Engineer: Our target is the disease resistance R13L4/SHOC-2-like LRR domain-containing protein from Schizophora. The site is a broad surface made mostly of loops, mixing charged, polar and aromatic side chains.

The target sequence is: MTLVGDGLNSPRMQGGKEESVELQSPFPDKYVLRNSRVLKVSRAQINEVPMEVFELARQELVNIVRLDGNQLMELPKDLTMLSELLNELDVTKNQISYVPTNISQFSKLSTLNLSCNLLCELPMELAGLQLLQYLDISYNRFDHLPRCIYELESLETLLAHDNQIKSIDASDMGLGGMKELHSLNLKNNDLQTVPPILGNLKNLKELELWGNPFRQPRHQILSMGTAEVLRYLRTRIPSN

The starting minibinder, 75 residues long, is: KKFRDYSPEEQADLFEDEILLLKFKIEKAIKFFRADLGLTPDGKAYNYRPPTEAQKANFGRQLREIVETFLERVS

The predicted pose of the binder on its target:
Amino acid sequence: MTLVGDGLNSPRMQGGKEESVELQSPFPDKYVLRNSRVLKVSRAQINEVPMEVFELARQELVNIVRLDGNQLMELPKDLTMLSELLNELDVTKNQISYVPTNISQFSKLSTLNLSCNLLCELPMELAGLQLLQYLDISYNRFDHLPRCIYELESLETLLAHDNQIKSIDASDMGLGGMKELHSLNLKNNDLQTVPPILGNLKNLKELELWGNPFRQPRHQILSMGTAEVLRYLRTRIPSN
Amino acid sequence: KKFRDYSPEEQADLFEDEILLLKFKIEKAIKFFRADLGLTPDGKAYNYRPPTEAQKANFGRQLREIVETFLERVS
Repeated sequence: MTLVGDGLNSPRMQGGKEESVELQSPFPDKYVLRNSRVLKVSRAQINEVPMEVFELARQELVNIVRLDGNQLMELPKDLTMLSELLNELDVTKNQISYVPTNISQFSKLSTLNLSCNLLCELPMELAGLQLLQYLDISYNRFDHLPRCIYELESLETLLAHDNQIKSIDASDMGLGGMKELHSLNLKNNDLQTVPPILGNLKNLKELELWGNPFRQPRHQILSMGTAEVLRYLRTRIPSN
Repeated sequence: KKFRDYSPEEQADLFEDEILLLKFKIEKAIKFFRADLGLTPDGKAYNYRPPTEAQKANFGRQLREIVETFLERVS
């Protein structure tokens, strides 16, 4: 299915032989796009998106793209046709194994959902997304928190749960420099320790650490809530 | 510090945490196996494909490693 247009194919009869009804396109028509400003193609078993779909979406000023639950192995190449418009991109539950460097072109992107893919790293160019407030990389194959994430100065929410993350940088060069970060989810990773300096993240309102192999803080402390966890960690910061 | 080097009271408390960790690791392995099969984390189909023999073997290997790691951590 490579074409999205103003209408849908209709059934037709031809001579003494019935012509098969062509299946409807999974891609929204221009009136749906115009009314919603959303290009949504969810759970439609697509492995590519035709250029014409993005051309129409740009014409209709689409600023939200949702391609969740499909068979994409990469971000659609022509997605950059929306680079100056797109506020939100959702490609959760696909088979994406890399994010291309041209991700930096999405200068207005505030929400990026990459969850439930096959990612193990992100390009440094992702640091160019300076308006990004919400990043979900949960249910991927990361064994570390990608360095580009620490450069996302507007990031408020980071969901990184259910990966294989072994360590984080909580210093001022890492999470400590992320002034807008309020919510950090590192549940179900492979963190061997929790850096005590993490307790100095003054703006952090939600911190999830359950399901990691560190022995401190204990589960008992984790269950007391974020403020208590941060307070506990501050008491563990080494002198000198 | 190894598990055996903690006091008996500390070991009892840590063992509860180790049981929870074991549970979470098994649940995570199941969710990832479901994802490989085109299932949601809670098991609903969106692009279901039956597991191959290689996928089954890899899942079994992951589960054995999780249990072996648990046993090592509490030894």

Analyst: The structures here are modelled, so every effect on binding is a prediction too, rather than a measurement.

Engineer: The first step pairs p.Phe24Met with p.Arg73Tyr. In binder helix 1, Phe24 rests on target Trp210 and Gly211. In helix 2, Arg73 lies against target Pro213, hydrogen-bonds to its backbone, and makes a backbone hydrogen bond with Arg215. What happens?

Analyst: Computed binding goes down sharply. Met24 keeps the same neighbours, while Tyr73 contacts target Arg215 but loses Pro213. That loss may matter, though this step cannot separate the changes.

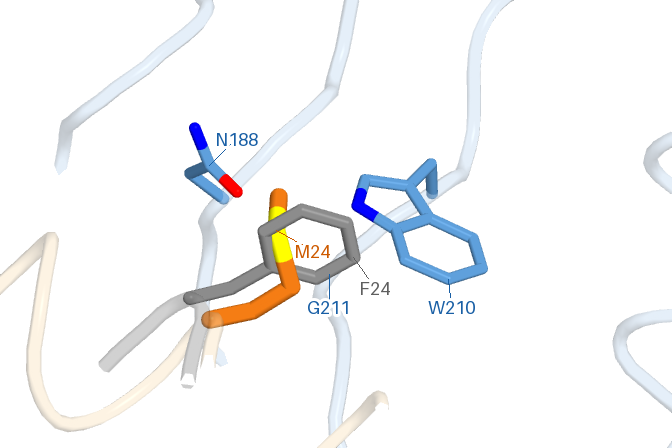
The p.Phe24Met change by target Asn188, Trp210 and Gly211, with the old side chain gray, the new one orange and target residues blue. In every panel, a dashed line is a polar contact in that particular model; the text counts only contacts that most of the models share.

Engineer: Back on the starting design, what about p.Asp13Glu? Asp13, in helix 1, meets target Arg218 through packing, a salt bridge and a backbone hydrogen bond.

Analyst: Predicted affinity is about the same, so Asp13 stays. The longer glutamate loses the packing but preserves both polar links, which probably suffices.

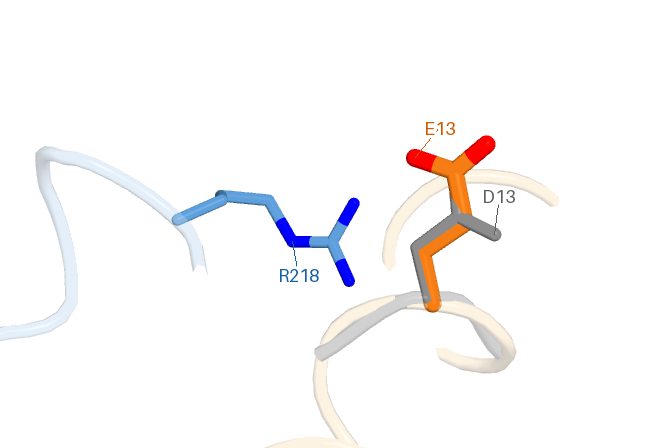
The p.Asp13Glu change beside target Arg218.

Engineer: And p.Arg73Tyr alone, replacing the arginine that touches target Pro213 and Arg215?

Analyst: That is a far poorer predicted binder. Tyr73 only leans on Arg215, and binder Asp13 loses its salt bridge. Arginine's hydrogen bonds apparently outweigh the cost of sitting near another positive charge. This change could account for the first step's drop by itself.

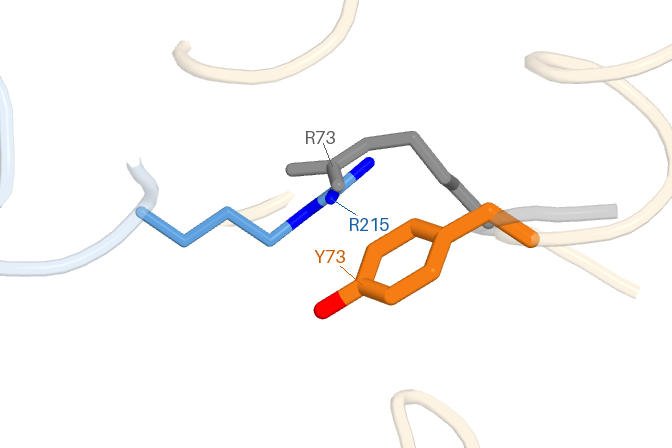
The p.Arg73Tyr change near target Arg215, with the old binder laid onto the new pose.

Engineer: Next is p.Arg64Glu, reversing a helix 2 charge that has no lasting target contact.

Analyst: Computed binding holds level, and the starting design remains the current lead. Glu64 finds no partner either, which likely explains it.

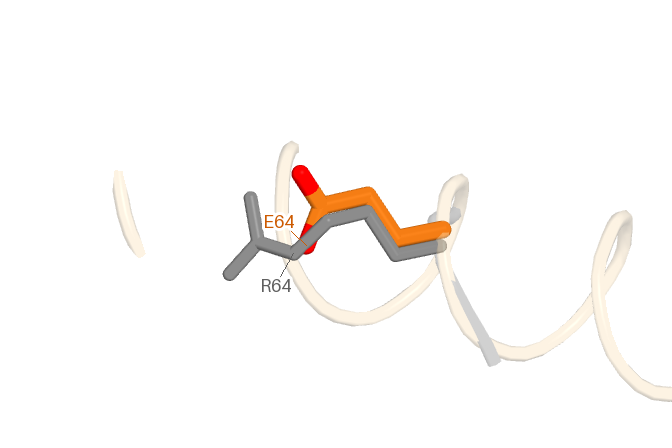
The p.Arg64Glu change, with no target residue close enough to draw.

Engineer: What does p.Lys25Arg do? Lys25, in helix 1, forms a salt bridge with target Asp190.

Analyst: The modelled interaction gets stronger, making this the current lead. Arg25 keeps that bridge, while binder Lys28 stops packing against target Asn188 and binder Asp36 loses its bridge to target Arg141. Arginine's broader charged group may pair more comfortably, but the contacts don't explain the gain.

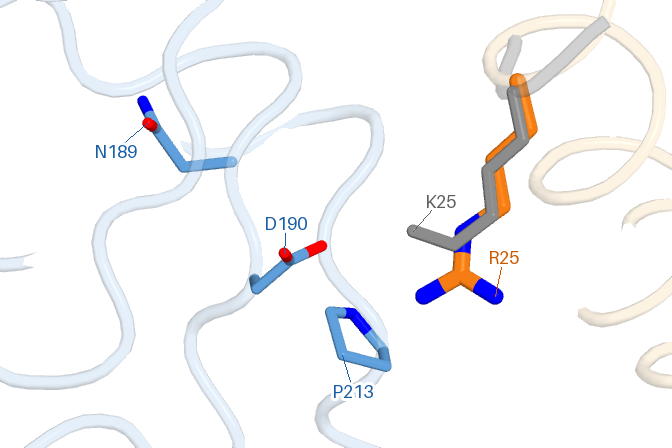
The p.Lys25Arg change with target Asn189, Asp190 and Pro213.

Engineer: With Arg25 in place, how does p.Arg64Glu fare? Arg64 still has no steady partner on the target.

Analyst: Predicted affinity hardly moves, and the change is set aside. Glu64 again stays out of the interface.

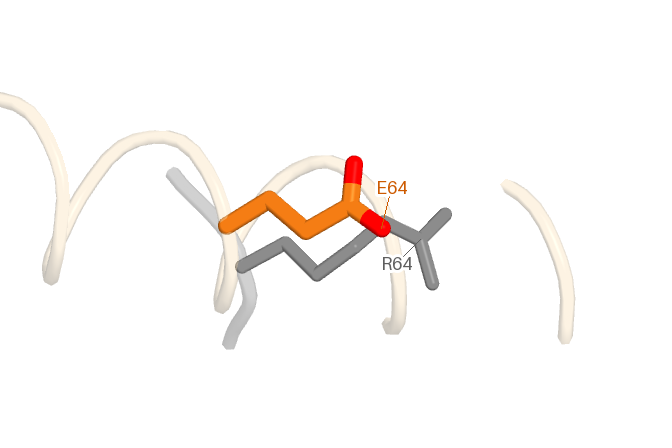
The p.Arg64Glu change, with no target residue within drawing range.

Engineer: Now p.Phe24Ala comes with p.Arg64Glu. In the current lead, Phe24 lies against target Lys187, Trp210 and Gly211, while Arg64 makes no regular contact.

Analyst: The pair gives a better predicted binder, and both changes carry forward. Ala24 only grazes target Asn188, Trp210 and Gly211, but binder Leu20 now reaches Trp210. Glu64 has no partner and is neutral alone, so alanine is the likelier cause. Removing the bulky ring may let the helix settle against the tryptophan.

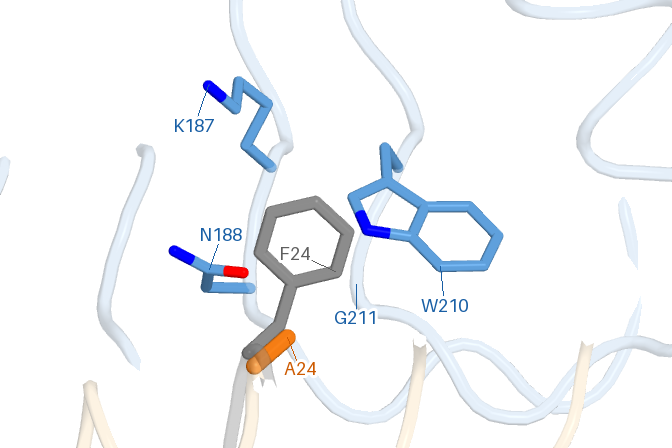
The p.Phe24Ala change among target Lys187, Asn188, Trp210 and Gly211.

Engineer: What about p.Glu18Arg with p.Leu21Ile, both in helix 1? Glu18 forms a salt bridge with target Arg215, and Leu21 covers target Gly211 and Asn212.

Analyst: Predicted affinity is much lower. Arg18 puts a positive charge beside Arg215, Ile21 touches target His219 instead, and binder Asp13 and Asp17 both lose their bridges to target Arg218. Repulsion and isoleucine's branching near the backbone could each contribute.

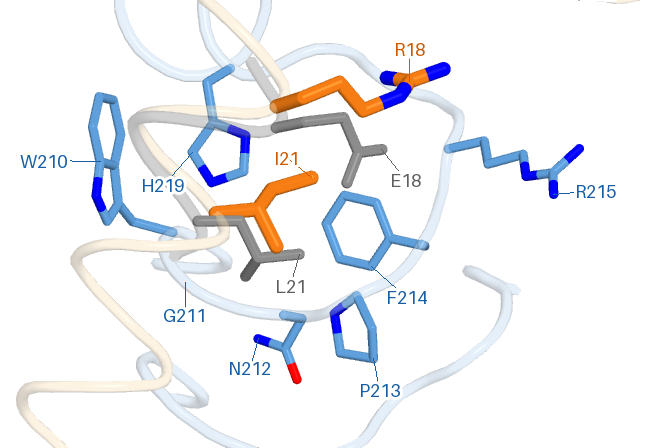
The p.Leu21Ile and p.Glu18Arg changes with target Trp210 through Arg215, and His219.

Engineer: Suppose the current lead takes p.Asp13Glu, where Asp13 still packs and pairs with target Arg218.

Analyst: The modelled interaction is essentially unchanged, so aspartate remains. Glu13 again retains the salt bridge and backbone hydrogen bond, suggesting that either acid serves.

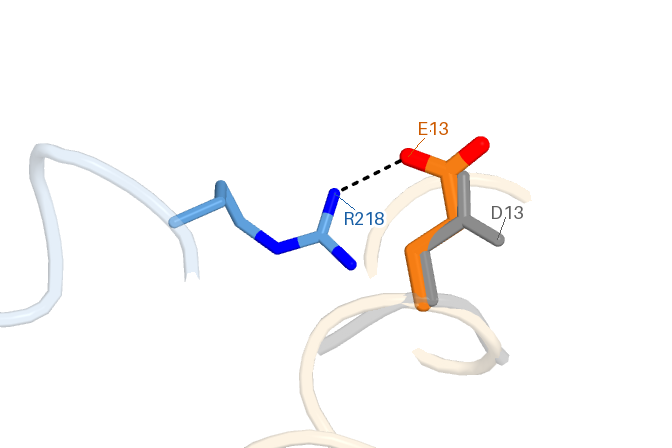
The p.Asp13Glu change next to target Arg218.

Engineer: And p.Asp13Tyr, replacing that same partner of Arg218 with an aromatic residue?

Analyst: Computed binding goes down. Tyr13 lies against Arg218 without either polar link, and binder Asp17 stops packing against target His219. In this design, the ring seems not to repay those losses.

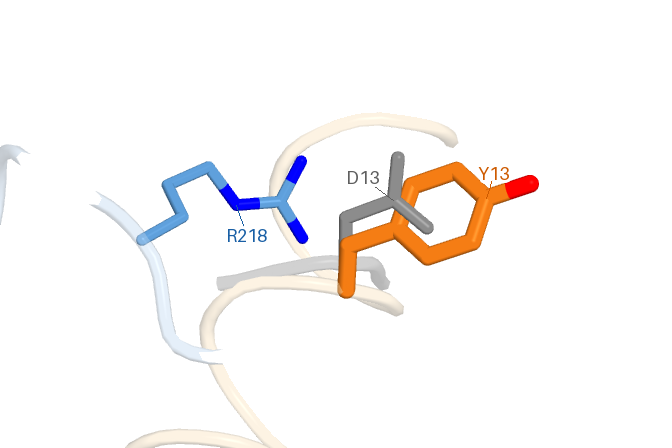
The p.Asp13Tyr change beside target Arg218.

Engineer: In the binder's loop, Asn47 touches and hydrogen-bonds to target Gln71. What follows from p.Asn47Leu?

Analyst: The modelled interaction gets weaker. Leu47 still touches Gln71, but its hydrocarbon side chain cannot hydrogen-bond, which is the probable cost.

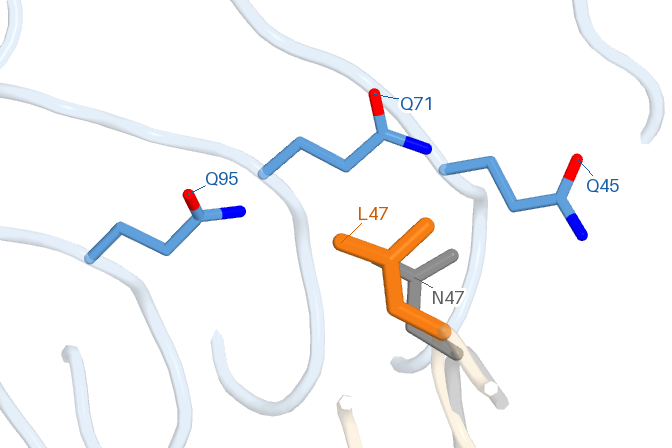
The p.Asn47Leu change with target Gln45, Gln71 and Gln95.

Engineer: Then comes p.Ala35Leu, at a helix 1 position with no consistent target contact.

Analyst: Predicted affinity is higher, and this becomes the current lead. Leu35 nestles against target Cys116 and Tyr139, and binder Pro41 also reaches Cys116. The larger nonpolar side chain plausibly fills unused space, enough to outweigh Arg25 losing its bridge to target Asp190.

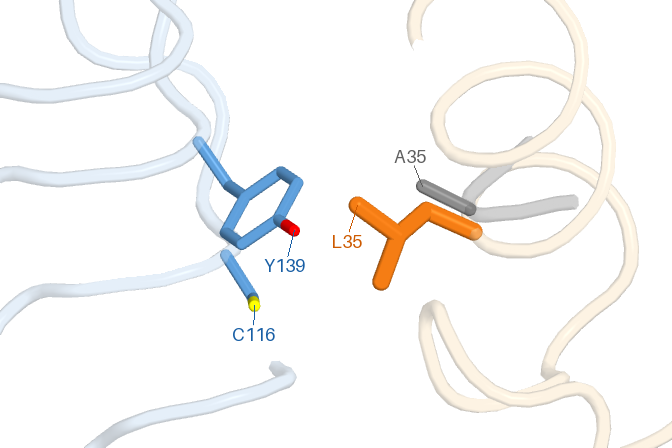
The p.Ala35Leu change by target Cys116 and Tyr139.

Engineer: How about p.Glu18Lys with p.Arg73Phe? Glu18 pairs with target Arg215, and Arg73 holds target Pro213 and Arg215.

Analyst: The result is a poorer predicted binder. Neither new residue keeps a steady contact, and binder Lys1 and Asp13 lose backbone hydrogen bonds to the target. The hold on this stretch seems to loosen, though neither change can be singled out.

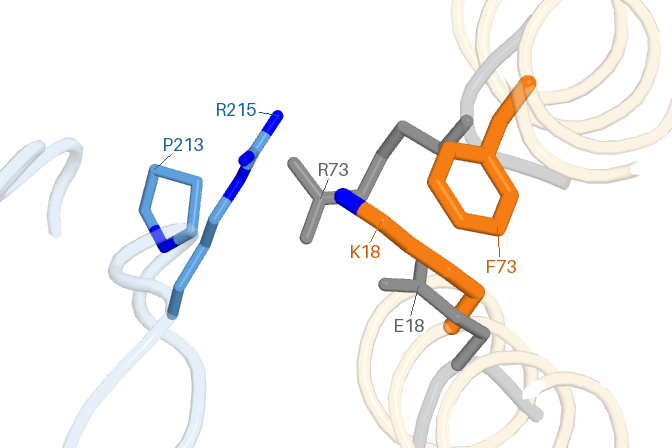
The p.Arg73Phe and p.Glu18Lys changes near target Pro213 and Arg215.

Engineer: With Leu35 present, what does p.Asp13Tyr do? Asp13 has its usual packing and polar links to target Arg218.

Analyst: Computed binding stays about level, and the current lead stands. Tyr13 again keeps only the packing, but this time binder Asp17 stays against target His219. That, or support from Leu35, may make the acid dispensable here.

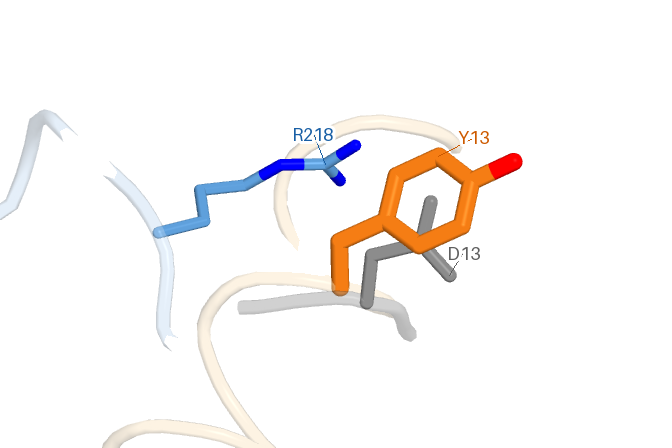
The p.Asp13Tyr change alongside target Arg218.

Engineer: And p.Phe32Arg? Phe32, in helix 1, sits against target Tyr139 and Asp162.

Analyst: There is little difference in predicted affinity, so Phe32 stays. Arg32 hydrogen-bonds to the backbones of target Asn117 and Tyr139 but approaches the positive Arg141. Binder Arg25 and Asp36 regain their salt bridges, so the polar gains may offset repulsion and lost packing.

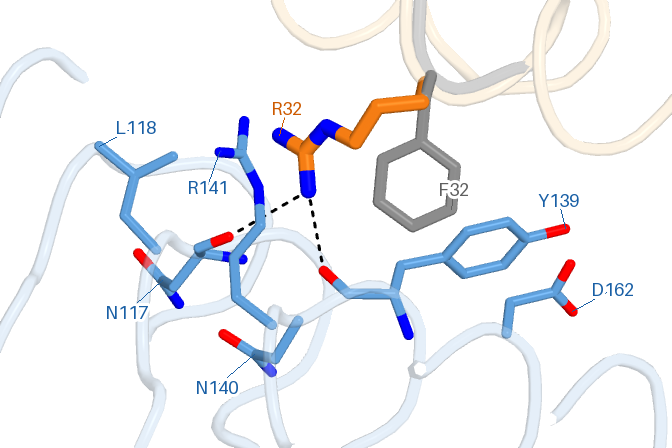
The p.Phe32Arg change among target residues including Asn117, Tyr139, Arg141 and Asp162.

Engineer: What about p.Leu21Ser, where the leucine covers target Gly211 and Asn212?

Analyst: Predicted affinity is lower. Ser21 makes no lasting contact, probably because it is too small and polar to cover that patch. Binder Arg25 gains links to target Asn189 and Asp190, apparently without making up the difference.

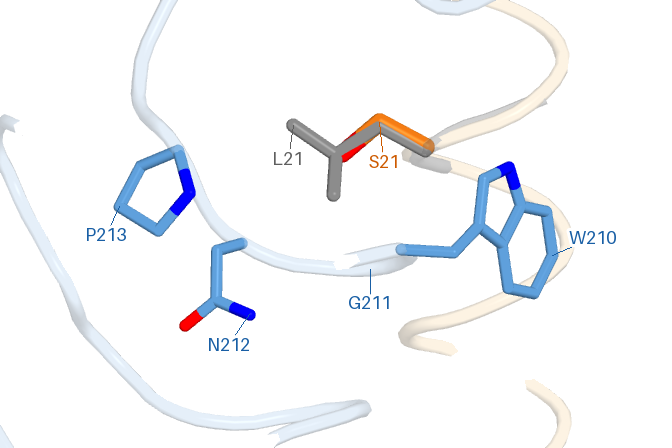
The p.Leu21Ser change by target Trp210, Gly211, Asn212 and Pro213.

Engineer: Which design comes out best overall?

Analyst: The one carrying p.Lys25Arg, p.Phe24Ala, p.Arg64Glu and p.Ala35Leu. It is a far better predicted binder than the start, with a confidently modelled interface.

Its sequence is: KKFRDYSPEEQADLFEDEILLLKARIEKAIKFFRLDLGLTPDGKAYNYRPPTEAQKANFGRQLEEIVETFLERVS

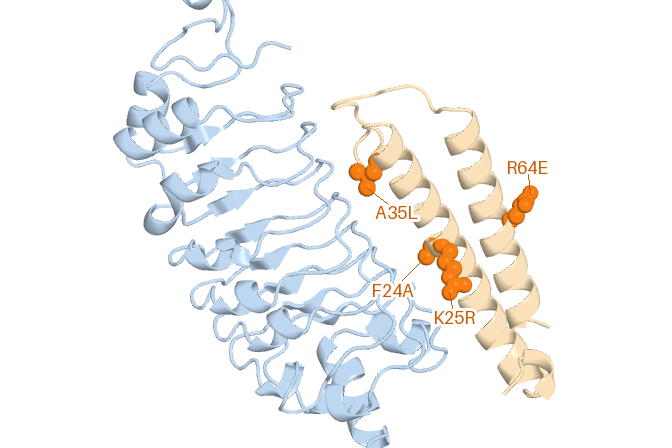
The whole final complex, with the target pale blue, the binder pale orange and side chains that differ from the start as orange spheres.

Engineer: So what does this target want from a binder?

Analyst: The predictions favor Arg73 against target Pro213, and acids facing the target's arginines: Glu18 for Arg215, and Asp13 and Asp17 for Arg218. Position 13 also accepts glutamate, while its tolerance of tyrosine depends on the rest of the binder. They favor leucine at 21 over target Gly211 and Asn212, leucine at 35 against target Cys116 and Tyr139, and a hydrogen-bonding Asn47 for target Gln71.

A small alanine at 24 seems to help binder Leu20 reach target Trp210, and arginine is preferred to lysine at 25, although its salt bridge comes and goes. Position 32 takes phenylalanine or arginine, and 64 takes either charge. The predictions argue against aromatics at 73, serine at 21 and leucine at 47. A positive charge at 18 also looks unfavorable, though that evidence comes only from paired changes.